Interviewer: The target is a bacterial HTH arsR-type domain-containing protein: MNLTMQNAHDMLFRTLADPTRRALFERLCADGELTVAALTAHAGVSQPAVSKHLGVLKQAGLVSDRHEGRQTHYSAQPQALAPLIDWTSQMAGFWQNRFDALEDLLKRMDQ

The starting minibinder is: SKKEELLKAAFEEFIPAIKALSELLEKIKNGDSDPELIKEVFEEIKPILDESDLLDEIREKLKS

Co-folded model of the target and the binder:
């Protein structure tokens, strides 16, 4: 039952491809727990858009929420980035193998 | 050959970024809470994301 582990990298990259979501996550890492209203003040997008971005970050495990009355507070979960370590190892091996294979092919063509 | 030199240059451009990213992620895994590490991680991720048309298309579909 390890299929979800392979998809974790893809979800993290898709989630972090959006510059607004990266900025929101950085803000939470730097400033700690913040409300949606506080995050919206400097986000450059509407509060409904900020709320949607935070939901996507939450689905990826990068933030957690806490409800207090009608307000929702968000905190960063930087440890959720740890699965990317395995991805970097896989990419280094993948690229090295592709380079070695191409280099070997080019040597045979010179003969 | 020029073809071999171009491929080597492309490979050597991406490997340092991947290695730098791995080092930053190991610090985060080990409990380093410095928010500048997160900023550095995102700076290393950006070139990887910009190099993929597929990821751009997926990003647009997940934007909401």
């Amino acid at each position: 039952m390890n299929l979800t582990m392979q998809n974790a990298h893809d979800m993290l990259f898709r989630t972090l491809a959006d510059p607004t979501r990266r900025a929101l996550f950085e803000r939470l890492c730097a400033d700690g727990e913040l409300t949606v209203a506080a995050l919206t003040a400097h986000a450059g997008v509407s509060q409904p858009a900020v709320s949607k971005h935070l939901g996507v970050l939450k689905q990826a495990g990068l933030v957690s929420d806490r409800h207090e009355g009608r307000q929702t507070h968000y905190s960063a979960q930087p440890q959720a980035l740890a699965p990317l370590i395995d991805w970097t190892s896989q990419m280094a091996g993948f690229w090295q193998n592709r380079f070695d294979a191409l280099e070997d092919l080019l040597k045979r063509m010179d003969q | 050959s020029k073809k071999e030199e171009l491929l080597k240059a492309a490979f050597e451009e991406f490997i340092p970024a991947i290695k730098a990213l791995s080092e930053l992620l190991e610090k985060i895994k080990n409990g380093d809470s410095d928010p500048e590490l997160i900023k550095e991680v995102f700076e290393e991720i950006k070139p990887i994301l910009d190099e993929s048309d597929l990821l751009d298309e997926i990003r647009e579909k997940l934007k909401s």

Designer: All structures and outcomes here are computed predictions, with no experimental check.

Interviewer: The first mutant changes the binder's L to Q at position 49, in helix 2, where leucine rests on target F13 and A17. Does predicted binding go down?

Designer: No, it goes up, and this mutant becomes the incumbent. The pose shifts, Q49 meets target W87, and helix 1 gains contacts with target M91, Q96 and L106. The benefit may come from that repositioning more than from glutamine itself.

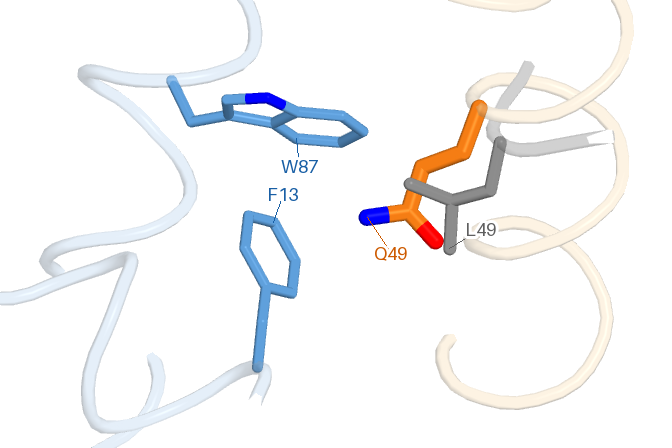
L to Q at position 49 near F13 and W87, with the old binder overlaid on the new pose, the old side chain gray, the new one orange and target residues blue. Here and below, any dashes link polar atoms that lie close in one sampled model; a bond that most other predictions lack is treated as absent in the text.

Interviewer: How would you describe the impact of F to A at position 11 with I to V at position 45? The phenylalanine touches target W95 and F99, the isoleucine target F13.

Designer: Strongly negative, most likely. No reliable pose emerges. Both replacements remove hydrophobic bulk facing aromatic rings, but this mutant cannot separate their effects.

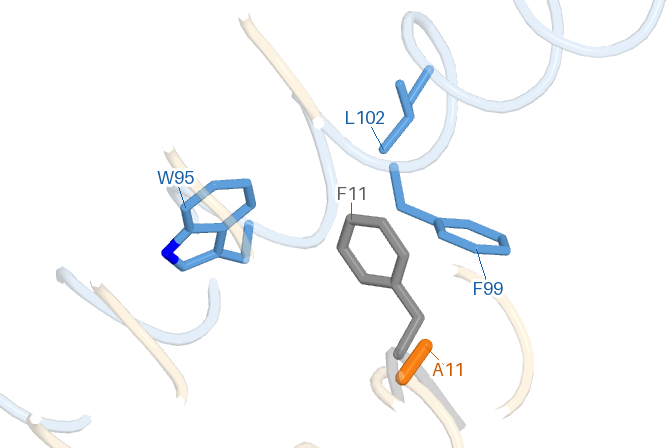
F to A at position 11, overlaid on the earlier pose, with target W95, F99 and L102.

Interviewer: Explain what K to R at position 39 and L to F at position 62 do together. The lysine lies against target E26, the leucine against target L105, L106 and M109.

Designer: They sharply impair predicted binding. R39 still touches target E26, while F62 leaves the hydrophobic patch for target R98. The ring may fit that patch poorly, though neither replacement is tested alone.

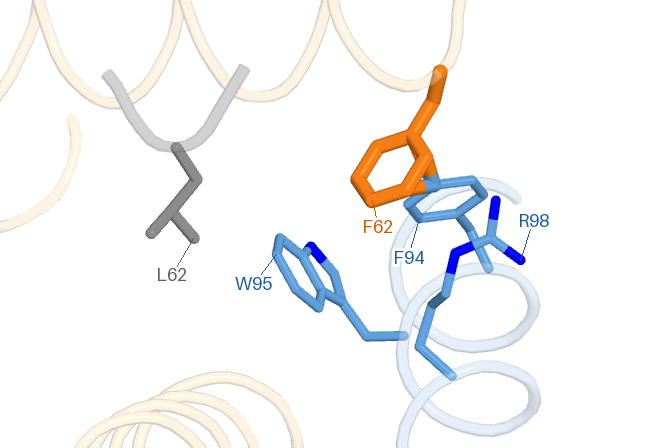
L to F at position 62, with the old binder overlaid on the new pose, near target F94, W95 and R98.

Interviewer: The binder's loop serine only grazes target C29 and P78. Does binding fall with S to A at position 33?

Designer: Yes, steeply in the prediction, and the binder's placement becomes uncertain. Such faint contacts don't explain that. Perhaps a polar side chain helps shape the loop.

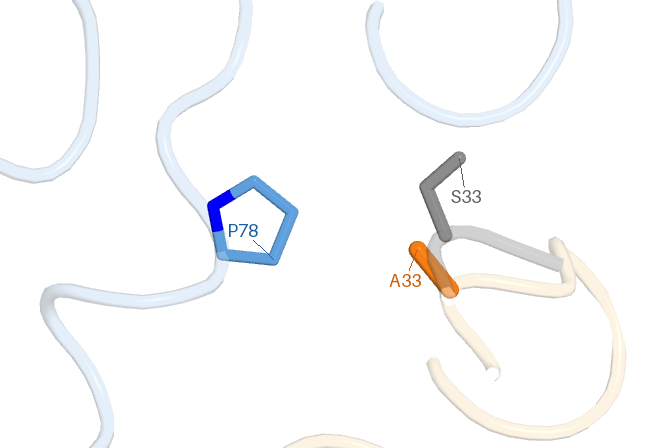
S to A at position 33 beside target P78.

Interviewer: What is the impact of L to M at position 25, where helix 1 meets target L84 and I85?

Designer: Very negative, most likely, with no dependable pose. Methionine is also hydrophobic, but it is longer and more flexible, so this spot may need leucine's branched shape.

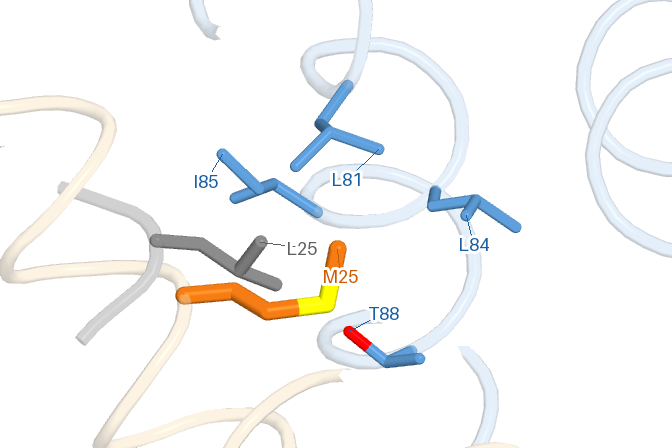
L to M at position 25 among target L81, L84, I85 and T88.

Interviewer: Explain what E to G at position 12 does. That glutamate has no lasting contact with the target.

Designer: It badly impairs predicted binding, leaving no trustworthy pose. Contacts offer no explanation, but glycine destabilizes helices and could loosen helix 1.

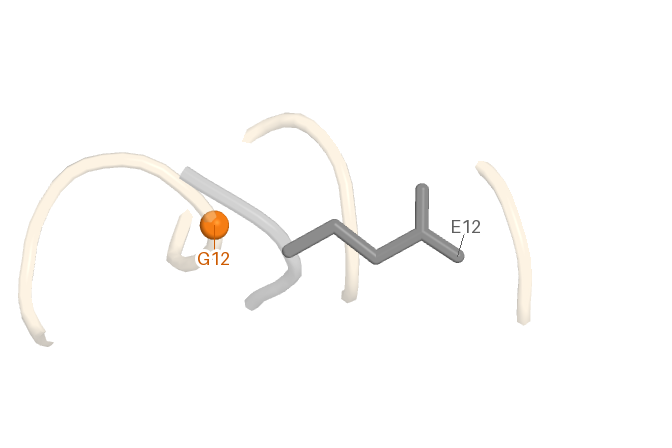
E to G at position 12, with no target residue near enough to draw.

Interviewer: Take F to A at position 11 alone, removing the ring that touches target W95 and F99. Does binding go down?

Designer: Yes, the predicted drop is large. A11 keeps target F99 but loses W95, probably because a methyl group cannot fill the space. This replacement could suffice to explain the earlier pair's result.

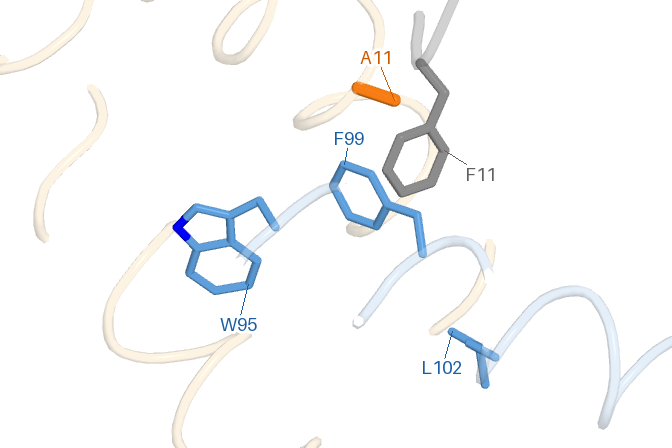
F to A at position 11 facing target W95, F99 and L102.

Interviewer: How would you describe I to G at position 28 with L to I at position 55? The old side chains touch target P78 and W95, respectively.

Designer: Heavily negative, most likely. The complex cannot be placed with confidence. Glycine removes a packing side chain and isoleucine moves a branch toward the backbone, so either could be responsible.

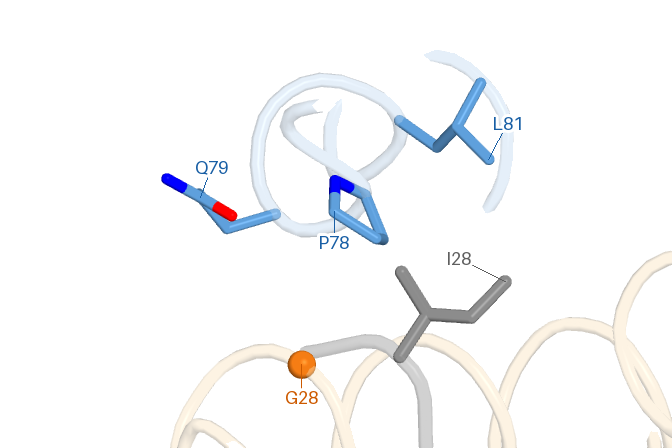
I to G at position 28 near target P78, Q79 and L81.

Interviewer: Explain what E to V at position 26 does, where the binder's glutamate leans on target I85.

Designer: It impairs predicted binding. V26 hardly reaches I85, and binder F11 loses target W95. Valine is more hydrophobic, but may be too short here and less comfortable in a helix.

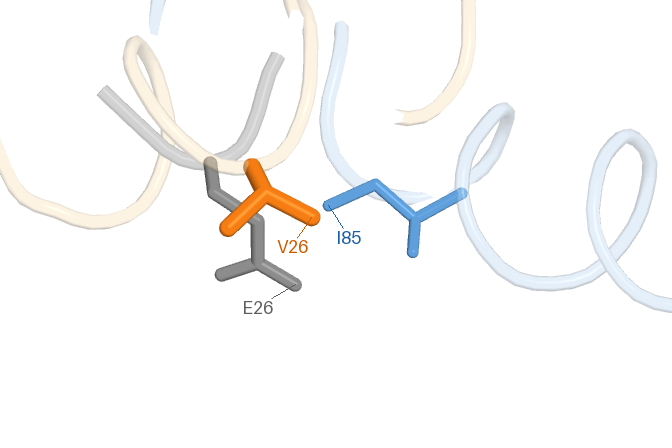
E to V at position 26 beside target I85.

Interviewer: Back at the serine that brushes target C29 and P78, does S to H at position 33 lower binding?

Designer: No, predicted binding stays about level, and the incumbent stands. H33 settles against target P78. Histidine, like serine and unlike alanine, can form hydrogen bonds, which might matter to the loop.

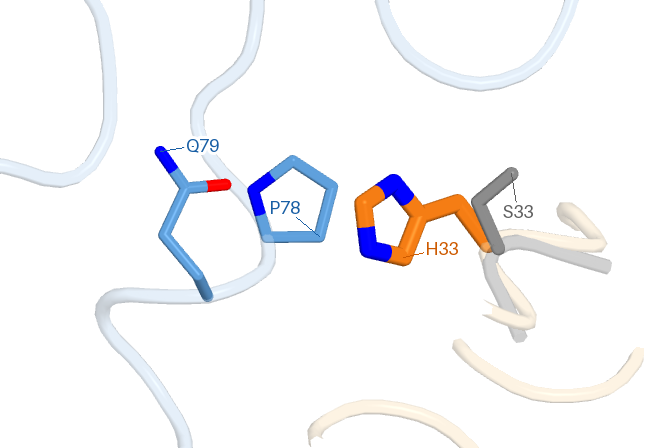
S to H at position 33 near target P78 and Q79.

Interviewer: What is the impact of E to K at position 4 with R to Y at position 59? The glutamate touches target L106. The arginine touches target L102 and sits near the like charge of target R98.

Designer: Strongly positive, most likely, and both pass into the new incumbent. K4 keeps L106 and forms a salt bridge with target D110, while Y59 lies against R98 and L102. Adding an attraction and removing a repulsion could both help, so neither gets sole credit.

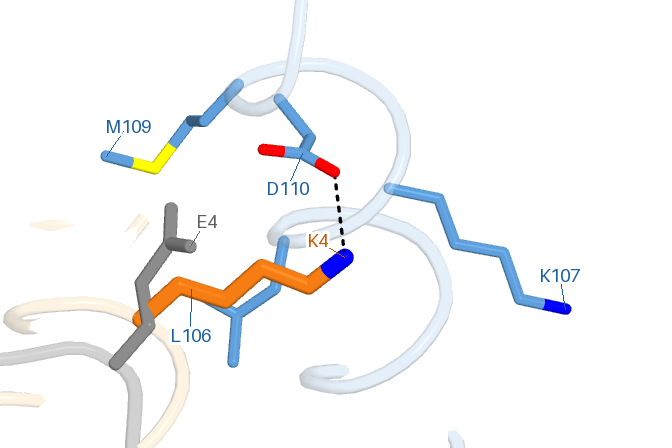
E to K at position 4 with target L106, K107, M109 and D110.

Interviewer: Explain what D to N at position 56 does. The aspartate touches target W95 and makes a salt bridge with target R98.

Designer: It leaves predicted binding essentially unchanged, and is not kept. N56 retains W95 and hydrogen-bonds to R98, so a neutral polar partner seems sufficient.

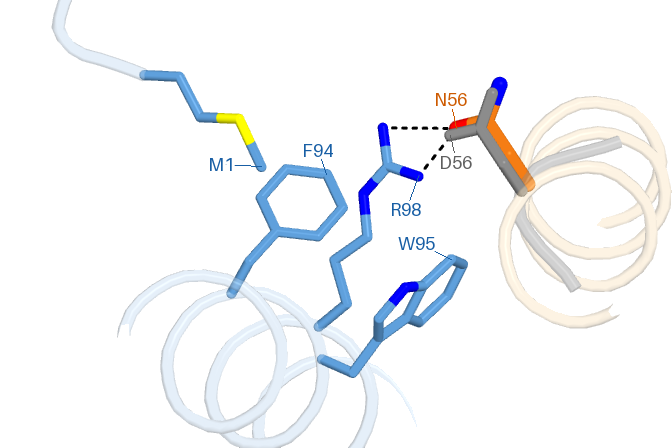
D to N at position 56 near target F94, W95 and R98.

Interviewer: Does binding decline with K to F at position 29, where lysine lies across target A82 and I85?

Designer: Yes, the model predicts a severe decline. F29 keeps I85 but trades A82 for target Q79, and binder I28 loses target P78. The rigid ring may dislodge this end of the helix.

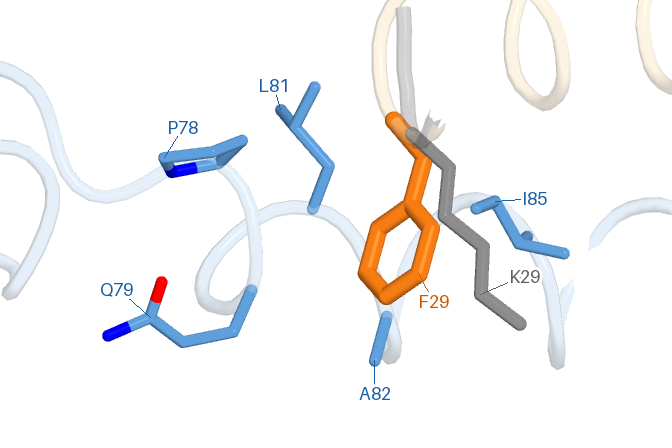
K to F at position 29, with the old binder overlaid on the new pose, near target Q79, A82 and I85.

Interviewer: How would you describe I to L at position 38, where helix 2 rests on target F25 and C29?

Designer: Very negative, most likely, with no convincing pose. The two residues are isomers, which suggests that the position of the branch matters here.

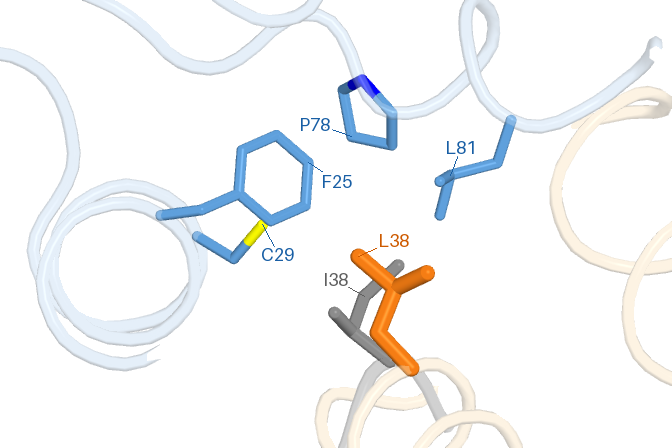
I to L at position 38, overlaid on the earlier pose, with target F25, C29, P78 and L81.

Interviewer: Explain what S to N at position 22 does. The serine touches and hydrogen-bonds to target T88.

Designer: It leaves predicted binding about the same, so the incumbent stays. N22 keeps that bond and adds others to target S89 and the backbone of I85. They may only offset the cost of taking an amide out of water.

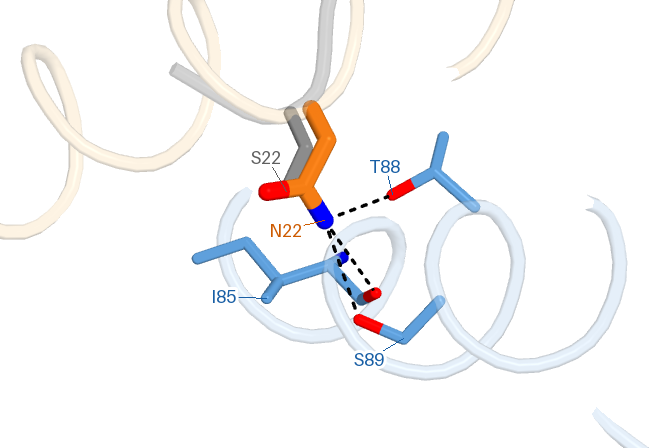
S to N at position 22 with target I85, T88 and S89.

Interviewer: With L to A at position 25, replacing the leucine against target L84 and I85, does binding go down?

Designer: Yes, predicted binding falls a long way. A25 reaches only I85. Since methionine also fares badly, the site appears to need both leucine's volume and its shape.

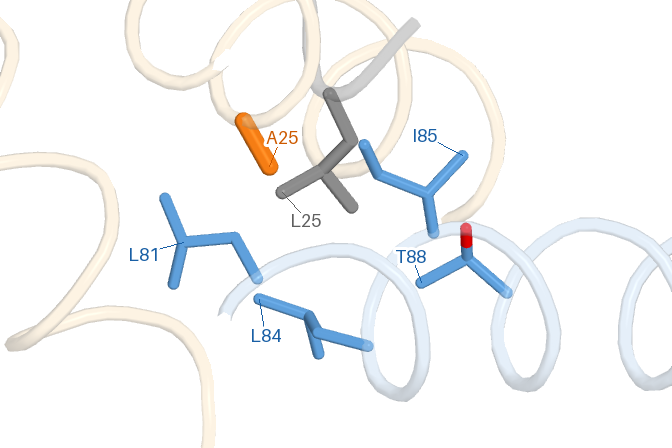
L to A at position 25 among target L81, L84, I85 and T88.

Interviewer: What is the impact of I to S at position 15, which sits on target W95 and Q96?

Designer: Negative, most likely. S15 holds no stable contact with the target. A small polar group presumably cannot cover the tryptophan as isoleucine does.

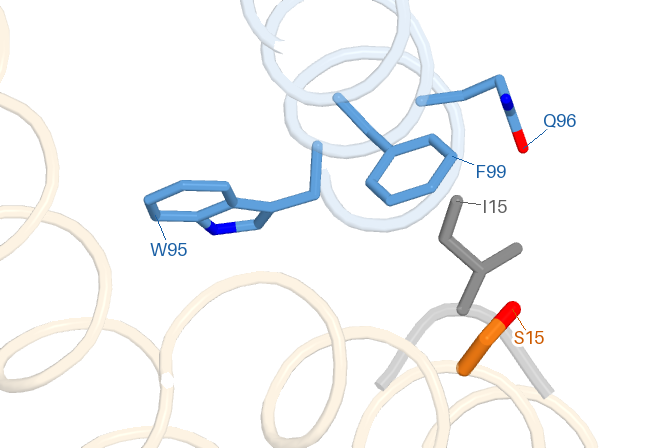
I to S at position 15 near target W95, Q96 and F99.

Interviewer: Explain what F to I at position 11 does. In the incumbent, that ring touches target W95, F99 and L102.

Designer: It enhances predicted binding, giving a new incumbent. I11 keeps W95 and F99. Binder K4 gives up its salt bridge and meets target L102 and L105, while binder E5 gains target L106. Given the alanine result, position 11 seems to need hydrophobic bulk, and a more compact shape may let the helix settle better.

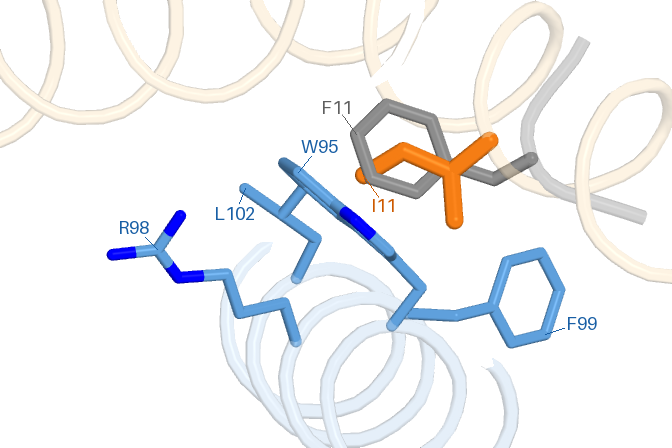
F to I at position 11 with target W95, R98, F99 and L102.

Interviewer: The binder's K8 touches target F99, L102, E103 and L106. Does K to L at position 8 reduce binding?

Designer: No, it stays roughly level in the prediction and is not adopted. L8 touches the same residues, suggesting that lysine's hydrocarbon stem already does the packing.

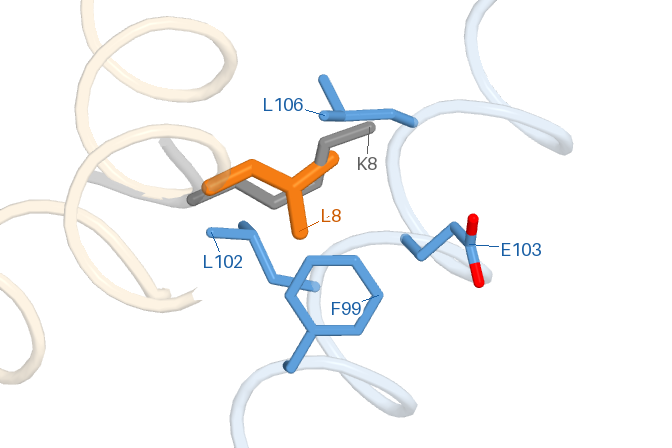
K to L at position 8 against target F99, L102, E103 and L106.

Interviewer: Which design is best overall?

Designer: The one carrying E to K at position 4, F to I at position 11, L to Q at position 49 and R to Y at position 59. Its modelled interface is confident, and its predicted binding is far better than at the start.

Its sequence is: SKKKELLKAAIEEFIPAIKALSELLEKIKNGDSDPELIKEVFEEIKPIQDESDLLDEIYEKLKS

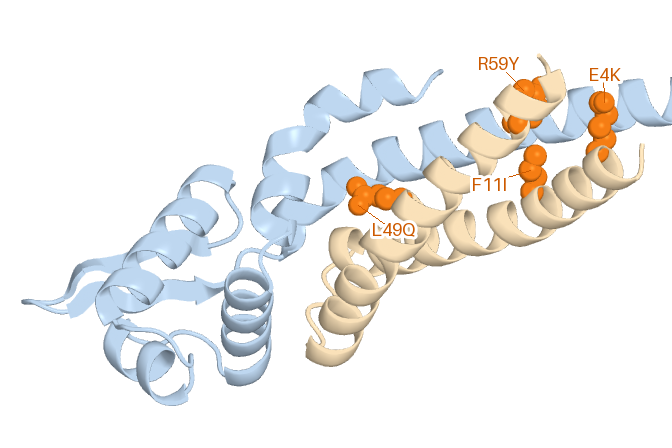
The final complex, with the target pale blue, the binder pale orange and side chains changed from the start as orange spheres.

Interviewer: What does this target want from a binder?

Designer: The predictions favor closely fitted hydrophobic side chains along both helices. That means isoleucines at binder positions 11 and 15 against target W95 and its neighbors, leucine at 25 against target L84 and I85, and isoleucine at 38 against target F25 and C29.

They also favor glutamine at 49 by target W87, and the combination of lysine at 4 with tyrosine at 59, which removes a like charge beside target R98. Binder positions 22 and 56 take either of the polar residues tried, facing target T88 and R98. Position 8 accepts lysine or leucine, and position 33 serine or histidine.

They argue against shrinking the hydrophobic anchors, and against glycine in helix 1, valine at 26, phenylalanine at 29 and alanine at 33. Even conservative swaps at 25 and 38 are predicted to be costly, so shape appears to matter as well as hydrophobicity.